Engineer: The site mixes exposed strand edges, hydrophobic patches and charged side chains, so a binder has to satisfy backbone hydrogen bonds and cover greasy surface without stranding a charge. The target is an alpha-type protein kinase domain-containing protein from Echinostoma caproni, possibly just one domain of it.

Target sequence: MWRSAYTRVLNSCDPWEKLKLDRLPIEVAQRYRYNAVKKKWVEDTVQIRMEEQSFSRGAMRECFRAKKLSNFSLSNDWSHASNLVAKRYIDSVDSNVYFDDVRLQMDAKLWGEEFSRQPAIARKLRTLP

Starting minibinder, 63 residues: QPPSSLSIEIVRLRGGGDEPELFDAMDATKENADALEAFFADFDKDGPDYKAFEAILDALRNQ

This is the structural model for those sequences.
């Protein structure tokens, strides 16, 4: 009884099962990834199927569910596509904002790892702002 | 230690003659759940839209 209830809850909470992939067009997208250690952008292409209407909106941004195929050598196997969450600004912004946002977030992630290795520096930074 | 799938990416879509659209995106995996929660940190946590996102996080964390 307990396992049935937990299994039913887990299965009912997979939001990407609701995507009707055969009803969504395949879009070839340029993907940009930032390596904060090397301070370099890497470009490649991916295939994406994304819902047309956002599932959630904040004050400035909205979010979409999507499926992504990252390896074109295994093309057309959408049963193994990755689950993706994407967000964009509701109002138009300069494209540089998207790149700056990612770079700052990836730099902050790297900075958080440096904090963990250097506690004295972390205490200083928490008192500055 | 950072998982290999942990990255925030920009995807630029071009479809059906529409203007290209940019998105900031992240793989939604169990391993990325904490980073994904941070990805939406500017959303109102008491708003109904955040409730939908919390359901996604709960689903990922309970896989």
């Amino acid at each position: 009884m307990w396992r049935s209830a937990y299994t039913r809850v887990l299965n009912s909470c997979d939001p990407w099962e609701k995507l009707k992939l055969d009803r969504l067009p395949i879009e070839v997208a340029q993907r940009y990834r930032y390596n904060a250690v090397k301070k370099k952008w890497v470009e490649d292409t991916v295939q994406i199927r994304m819902e047309e209407q956002s599932f959630s909106r904040g004050a400035m941004r909205e979010c979409f569910r999507a499926k992504k195929l990252s390896n074109f050598s295994l093309s057309n196997d959408w049963s193994h596509a990755s689950n993706l969450v994407a967000k964009r600004y509701i109002d138009s912004v300069d494209s540089n904002v998207y790149f700056d946002d990612v770079r700052l977030q990836m730099d902050a992630k790297l900075w958080g790892e440096e904090f963990s290795r250097q506690p004295a520096i972390a205490r200083k930074l928490r008192t500055l702002p | 230690q950072p998982p290999s799938s942990l990255s925030i990416e920009i995807v630029r879509l071009r479809g059906g003659g529409d203007e290209p659209e940019l998105f900031d995106a992240m793989d939604a995996t169990k391993e990325n759940a904490d980073a994904l929660e941070a990805f939406f940190a500017d959303f109102d946590k008491d708003g109904p839209d955040y409730k939908a996102f919390e359901a996604i996080l709960d689903a990922l964390r309970n896989q």

Analyst: Every structure and every effect on binding here is computed, not measured. Each step mutates the baseline, meaning the best design so far.

Engineer: The first step is E9K. The binder's loop residue Glu9 forms salt bridges with the target's Arg31 and Lys68. What does reversing its charge do?

Analyst: It is predicted to be harmless, with no gain, so the baseline stays. The pose shifts, and Lys9 takes over Ile10's backbone bond to target Tyr32 while lying against Tyr98 and Phe99. That rearrangement may offset the lost bridges.

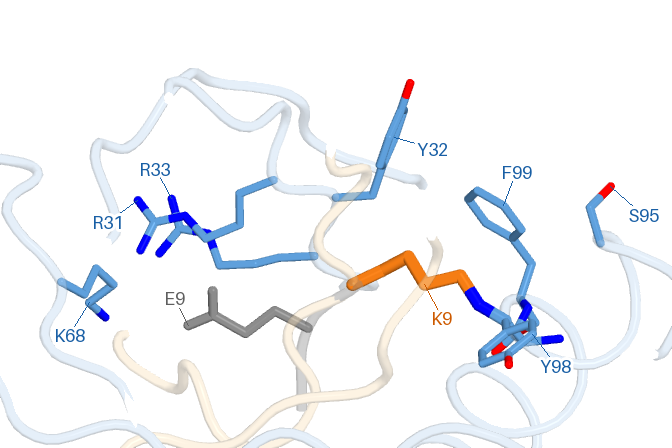
E9K near target Arg31, Tyr32 and Lys68, with the old side chain gray, the new one orange and target residues blue. Only one of the repeated predictions is pictured each time, with dashes for its possible hydrogen bonds; the text goes by what most predictions agree on, which may be fewer bonds.

Engineer: What about R12H with M26K? Arg12, in the binder's first strand, bonds backbone to backbone with target Gln30. Met26, in the second, does likewise with Val85.

Analyst: The pair is strongly disfavored by the calculation, and no reliable pose emerges. Either mutation might disturb strand pairing or the binder's fold, but their effects cannot be separated.

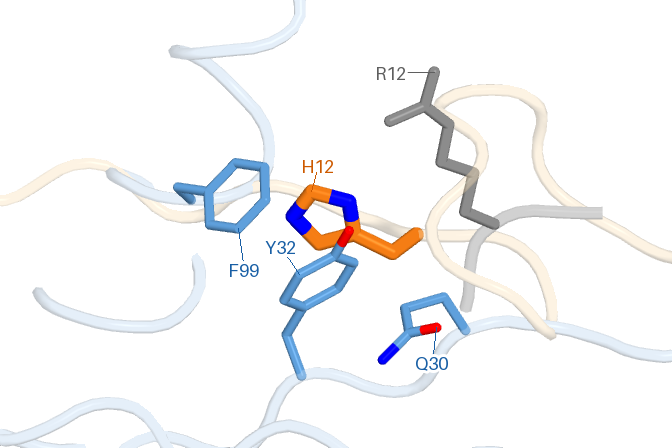
R12H, overlaid on the baseline pose, with target Gln30, Tyr32 and Phe99.

Engineer: And A25K with N62E? Second-strand Ala25 rests on target Leu84 and Ala86, while Asn62, in the second helix, has no steady contact.

Analyst: This is expected to be a much weaker binder, and it cannot be placed with confidence. A long, charged lysine probably fits poorly in that small hydrophobic space, though N62E could contribute.

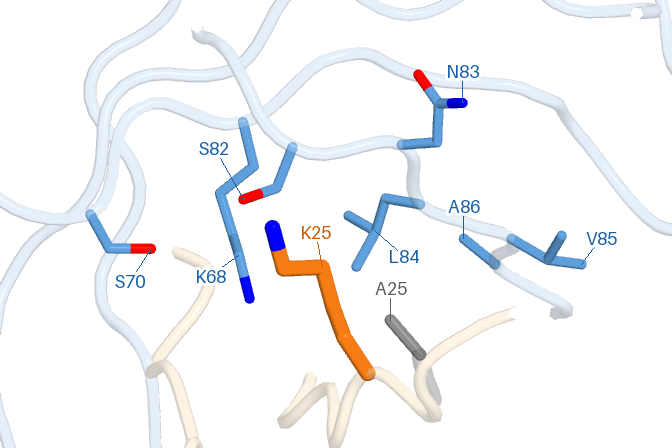
A25K, overlaid on the baseline pose, with target Leu84, Val85 and Ala86.

Engineer: Now I10M and D49G. First-strand Ile10 pairs with target Tyr32 and touches Trp41, Tyr98, Phe99 and Val102. Asp49, in the second helix, hydrogen-bonds to Ser56 and Arg57.

Analyst: The modelled interface holds about level. Met10 keeps the pairing, Tyr98 and Phe99, but loses Trp41 and Val102, and Gly49 only grazes the target. Extra contacts from binder Phe43 may compensate.

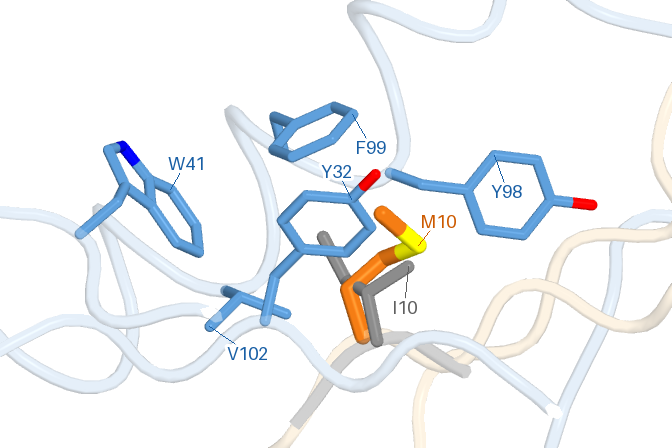
I10M among target Tyr32, Trp41, Tyr98, Phe99 and Val102.

Engineer: Does Q63E matter? The binder's terminal Gln63 has no lasting contact.

Analyst: The calculation is indifferent. Glu63 also stays free, yet the pose shifts, costing Glu9 its bridges and Ile10 its backbone bond. Local contacts do not explain that.

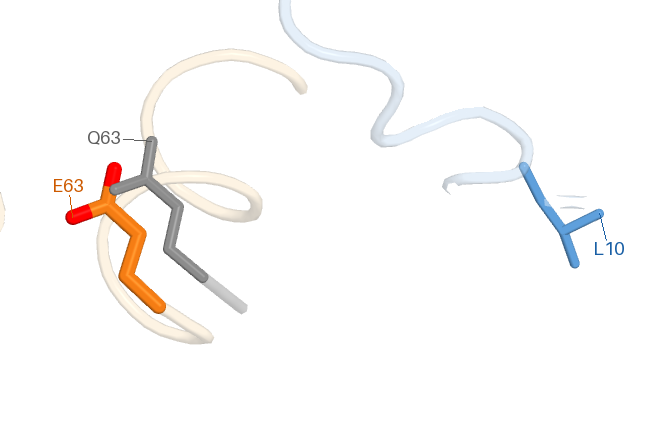
Q63E with target Leu10.

Engineer: Take F23A with F39W. Second-strand Phe23 sits against target Met50, Phe64, Ala86 and Arg88. Phe39, in the first helix, touches Lys87 and bonds to it through its backbone.

Analyst: Together they are predicted to leave binding much as it is. Ala23 gives up most of that packing, while Trp39 adds target Val85 and a hydrogen bond to Gln105. A loss and a gain may be cancelling.

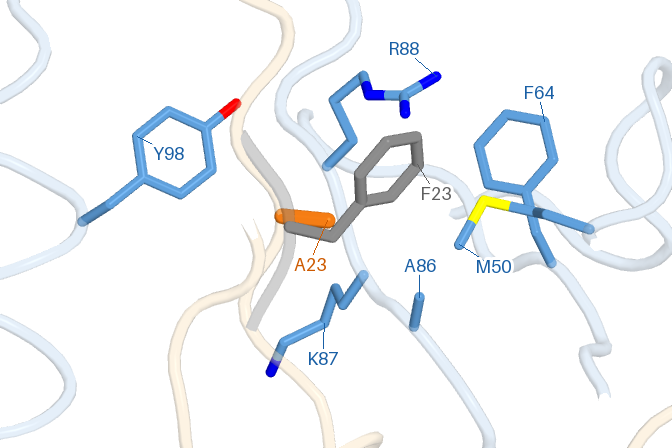
F23A with target Met50, Phe64, Ala86 and Arg88.

Engineer: What of L13A? First-strand Leu13 lies on target Glu27, Ala29, Ile48 and Met50.

Analyst: It is predicted to be harmless. Ala13 makes no steady contact, but binder Arg14 gains a salt bridge to target Glu27, which may make up for the shorter side chain.

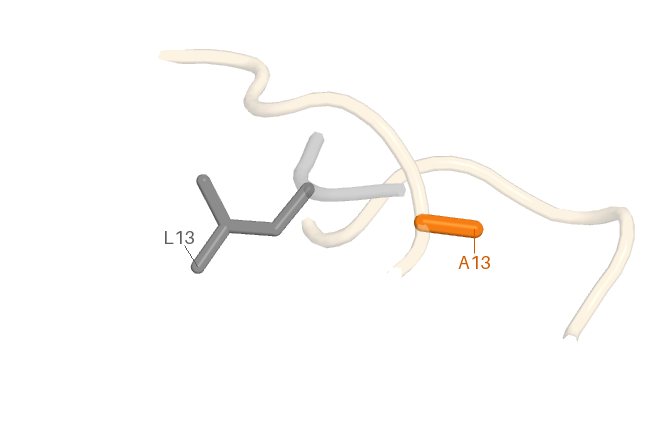
L13A, with the old binder overlaid on the new pose and no target residue near enough to draw.

Engineer: And I56M? Ile56, in the second helix, touches target Pro15, Trp16 and Phe55.

Analyst: Predicted binding hardly changes. Met56 keeps Trp16 and trades the others for Val85, so one hydrophobic side chain seems to serve as well as the other.

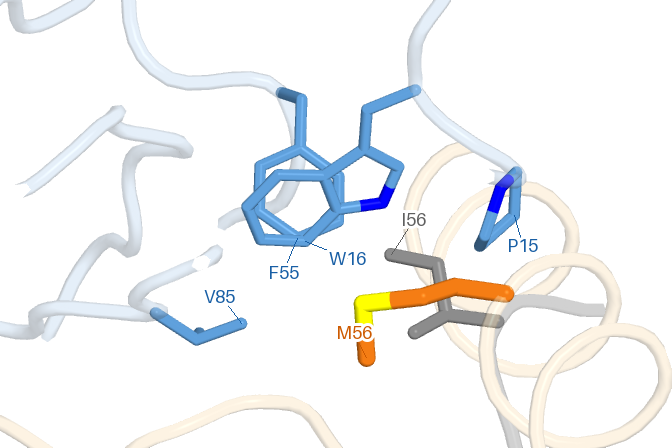
I56M with target Pro15, Trp16, Phe55 and Val85.

Engineer: Consider R14P with D24I. First-strand Arg14 brushes target Glu27 and Val28. Second-strand Asp24 pairs with Lys87 and touches Tyr98 and Val102, close to the like-charged Asp101.

Analyst: The calculation has no preference. Pro14 stays peripheral, and Ile24 keeps the backbone bond while removing the charge. Any relief may be offset by the proline or by contacts lost elsewhere.

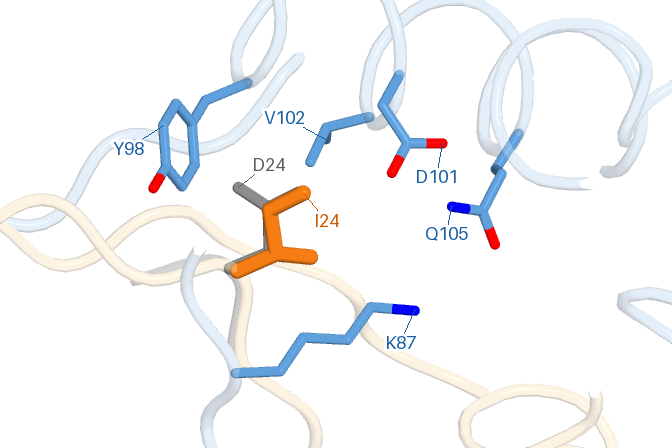
D24I with target Lys87, Tyr98, Asp101 and Val102.

Engineer: How about L13K, replacing the leucine that covers target Glu27, Ala29, Ile48 and Met50?

Analyst: Expected binding is about the same. Lys13 forms a salt bridge with Glu27 and still lies on Ile48 and Met50. With alanine also tolerated, this position seems undemanding in this pose.

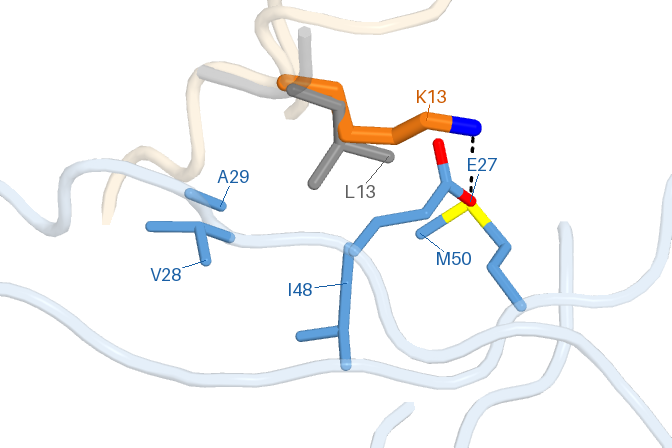
L13K with target Glu27, Ile48 and Met50.

Engineer: What does D27Q do? The binder's second-strand Asp27 has a salt bridge to target Lys68.

Analyst: It is neither favored nor disfavored. Gln27 loses the bridge and touches target Ser82, suggesting that this charge pair contributes little. The starting design is still the baseline.

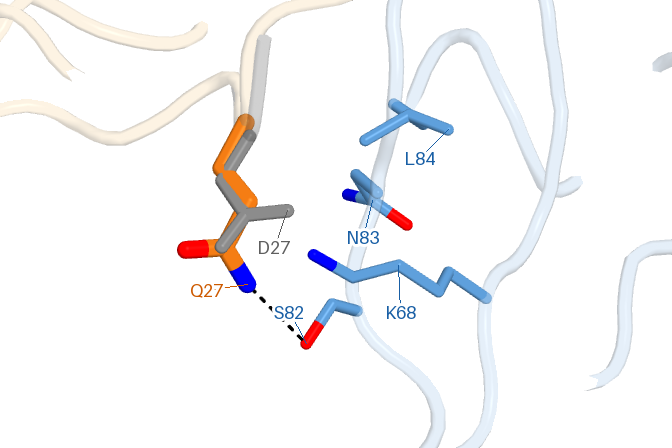
D27Q with target Lys68 and Ser82.

Engineer: Next come D42W and N62W. The binder's loop residue Asp42 forms a salt bridge with target Arg61, and Asn62 has no regular partner.

Analyst: The modelled interface deteriorates, so both are dropped. The pose shifts, with Trp42 on target Phe115 and Trp62 just reaching Val9 and Pro15. The new packing apparently fails to repay the lost bridge and Asp24's lost contacts, but neither tryptophan can be singled out.

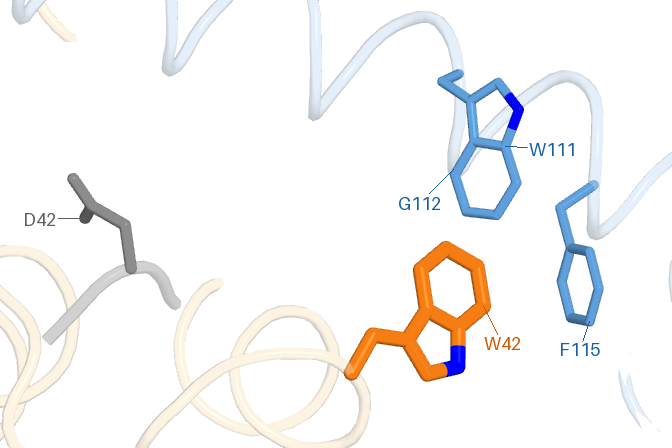
D42W, with the old binder overlaid on the new pose, beside target Trp111, Gly112 and Phe115.

Engineer: And R12L alone? Arg12's contact is that backbone bond to target Gln30.

Analyst: It is predicted to improve binding and becomes the baseline. Leu12 packs against target Arg31, and the pose shifts. Binder Leu13 now bonds to Gln30, as though the strand has slid by one residue, while Ser5 reaches target Asn35 and Val37, and Leu6 reaches Arg33. Leucine probably suits the hydrocarbon stem of Arg31, where another arginine would face a like charge.

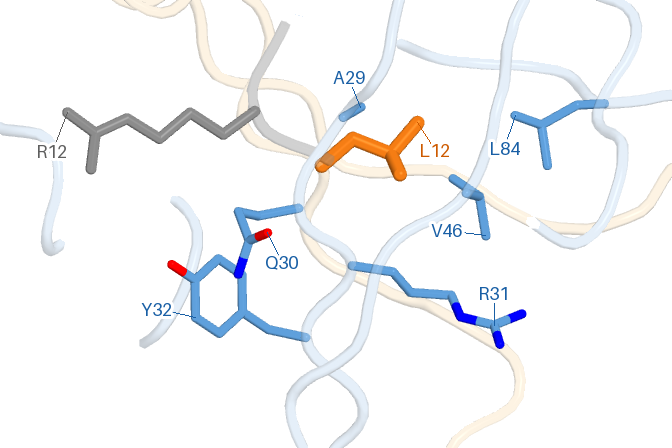
R12L with target Gln30, Arg31 and Tyr32.

Engineer: On that baseline, what about E9Y? Glu9 now touches target Val102 and hydrogen-bonds to Gln105.

Analyst: The mutation is predicted to be harmless but is not kept. Tyr9 retains both contacts and adds target Met106. As with lysine earlier, this loop position appears permissive.

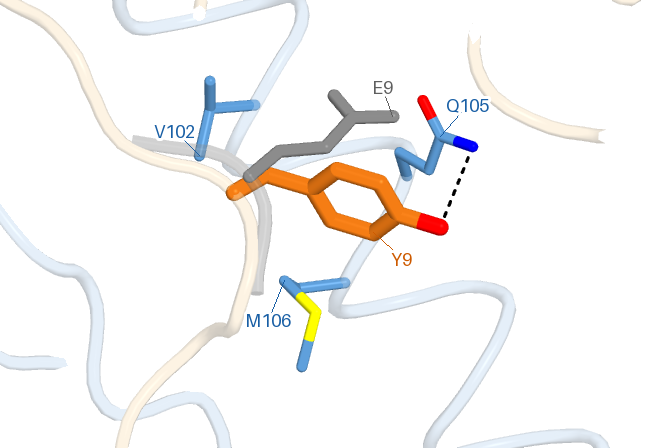
E9Y with target Val102, Gln105 and Met106.

Engineer: Then L6M with F23R? Loop residue Leu6 lies on target Arg33, Asn35 and Val42. Phe23 covers Met50, Phe64, Ala86, Lys87 and Arg88.

Analyst: They are predicted to impair binding. Met6 moves to target Lys109, and binder Ser5 loses its bond to Asn35. Arg23 keeps most of the packing but brings a positive charge beside target Arg88. Either the displaced loop or the repulsion could be responsible.

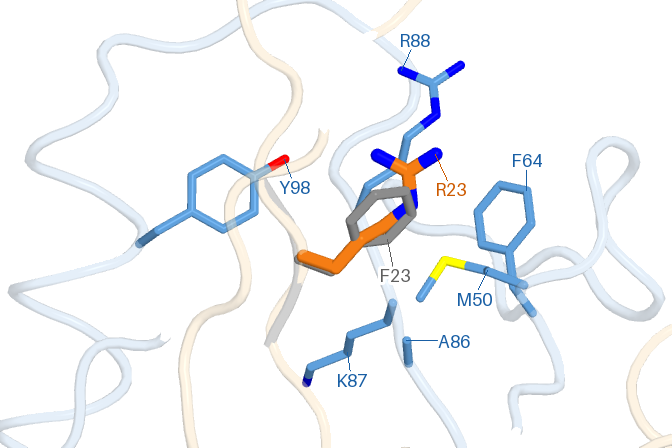
F23R with target Met50, Phe64, Ala86 and Arg88.

Engineer: What about D27E, lengthening the acid that pairs with target Lys68?

Analyst: The modelled interface is essentially unchanged. Glu27 keeps the bridge and adds contact with target Leu84. Since glutamine also fits, neither length nor charge seems decisive here.

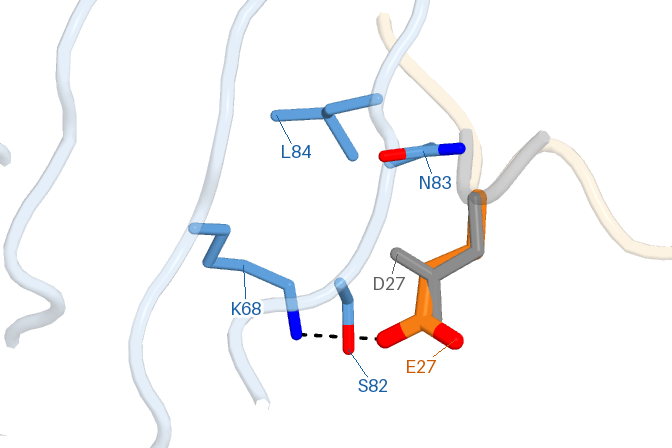
D27E with target Lys68 and Leu84.

Engineer: How do S7R and L13F fare? Loop residue Ser7 hydrogen-bonds to target Tyr34 through both backbone and side chain, and touches Met106. Leu13 pairs with Gln30.

Analyst: The variant is expected to be a weaker binder and is set aside. Both new residues make only glancing contact, and Ser5 and Leu6 lose contacts too. Arginine may be too large to replace serine's close hydrogen bonding, though Phe13 could also disturb the strand.

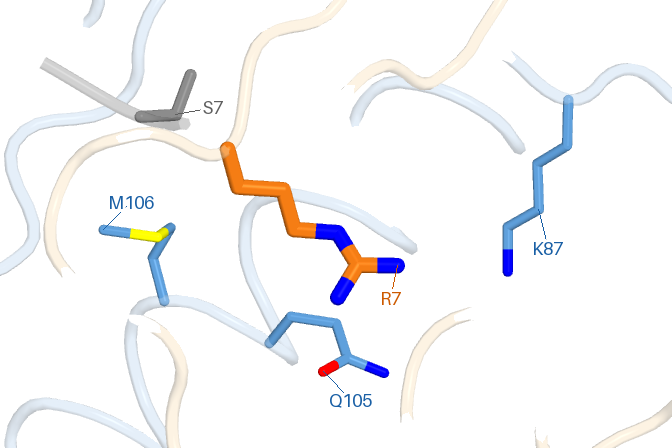
S7R, with the old binder overlaid on the new pose, near target Lys87, Gln105 and Met106.

Engineer: And D24T with F53P? Asp24 still pairs with target Lys87 and touches Tyr98 and Val102, near Asp101. Phe53, in the second helix, only skims target Phe55.

Analyst: The modelled interface improves, and both mutations are carried forward. Thr24 keeps the pairing and the Tyr98 and Val102 contacts without the like charge. Pro53 settles on target Phe55 and Ser56, and binder Ala52 joins it on Phe55. Both changes could help, but the earlier Ile24 variant also removed the charge without a net gain, so the credit cannot be assigned.

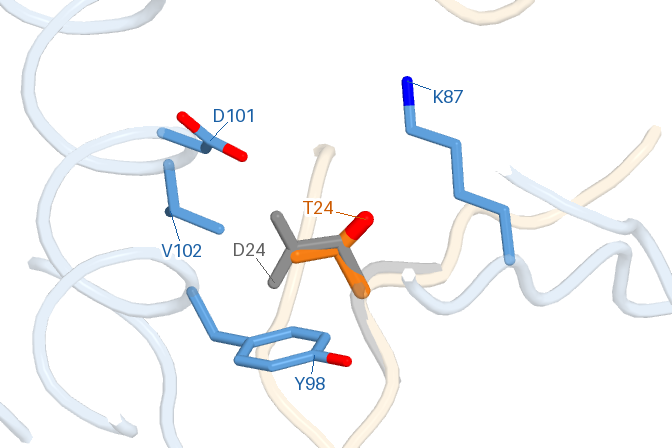
D24T with target Lys87, Tyr98, Asp101 and Val102.

Engineer: Which design comes out best overall?

Analyst: The one carrying R12L, D24T and F53P. It is expected to be a much stronger binder than the start, and its interface is modelled with confidence.

Final sequence: QPPSSLSIEIVLLRGGGDEPELFTAMDATKENADALEAFFADFDKDGPDYKAPEAILDALRNQ

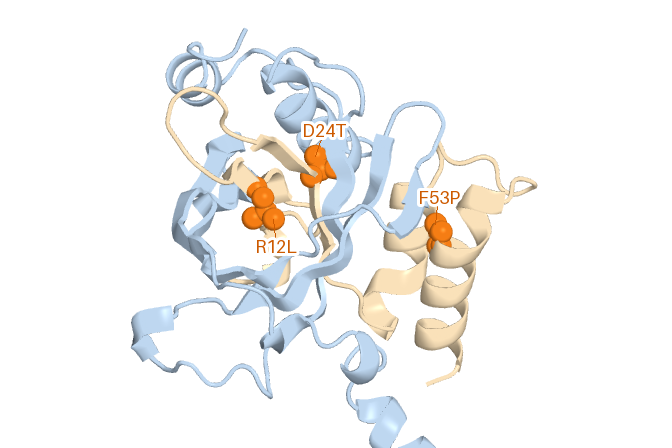
The final complex, with the target pale blue, the binder pale orange and the mutated side chains as orange spheres.

Engineer: So what does this target want from a binder?

Analyst: The predictions favor backbone pairing along two target strands. Binder Ser7, Val11 and Leu13 pair with target Tyr34, Tyr32 and Gln30, while Thr24, Met26 and Ala28 pair with Lys87, Val85 and Asn83.

Hydrophobic side chains fill in around that pairing. Binder Val11 sits among target Trp41, Tyr98, Phe99 and Val102, Leu12 covers Arg31, and Phe23 meets Met50 and Phe64. Binder Phe39, Phe40 and Phe43 cover the surface from target Val85 to Gly58, with Pro53 and Ile56 on Phe55. The favored design has small residues at binder positions 7 and 25 and an uncharged one at 24, whereas positions 9 and 27 tolerate variety.

The predictions argue against positive side chains at binder positions 7, 23, 25 and 26, and against tryptophans at 42 and 62. Each of those warnings comes from a paired mutation, so it applies most firmly to the combination.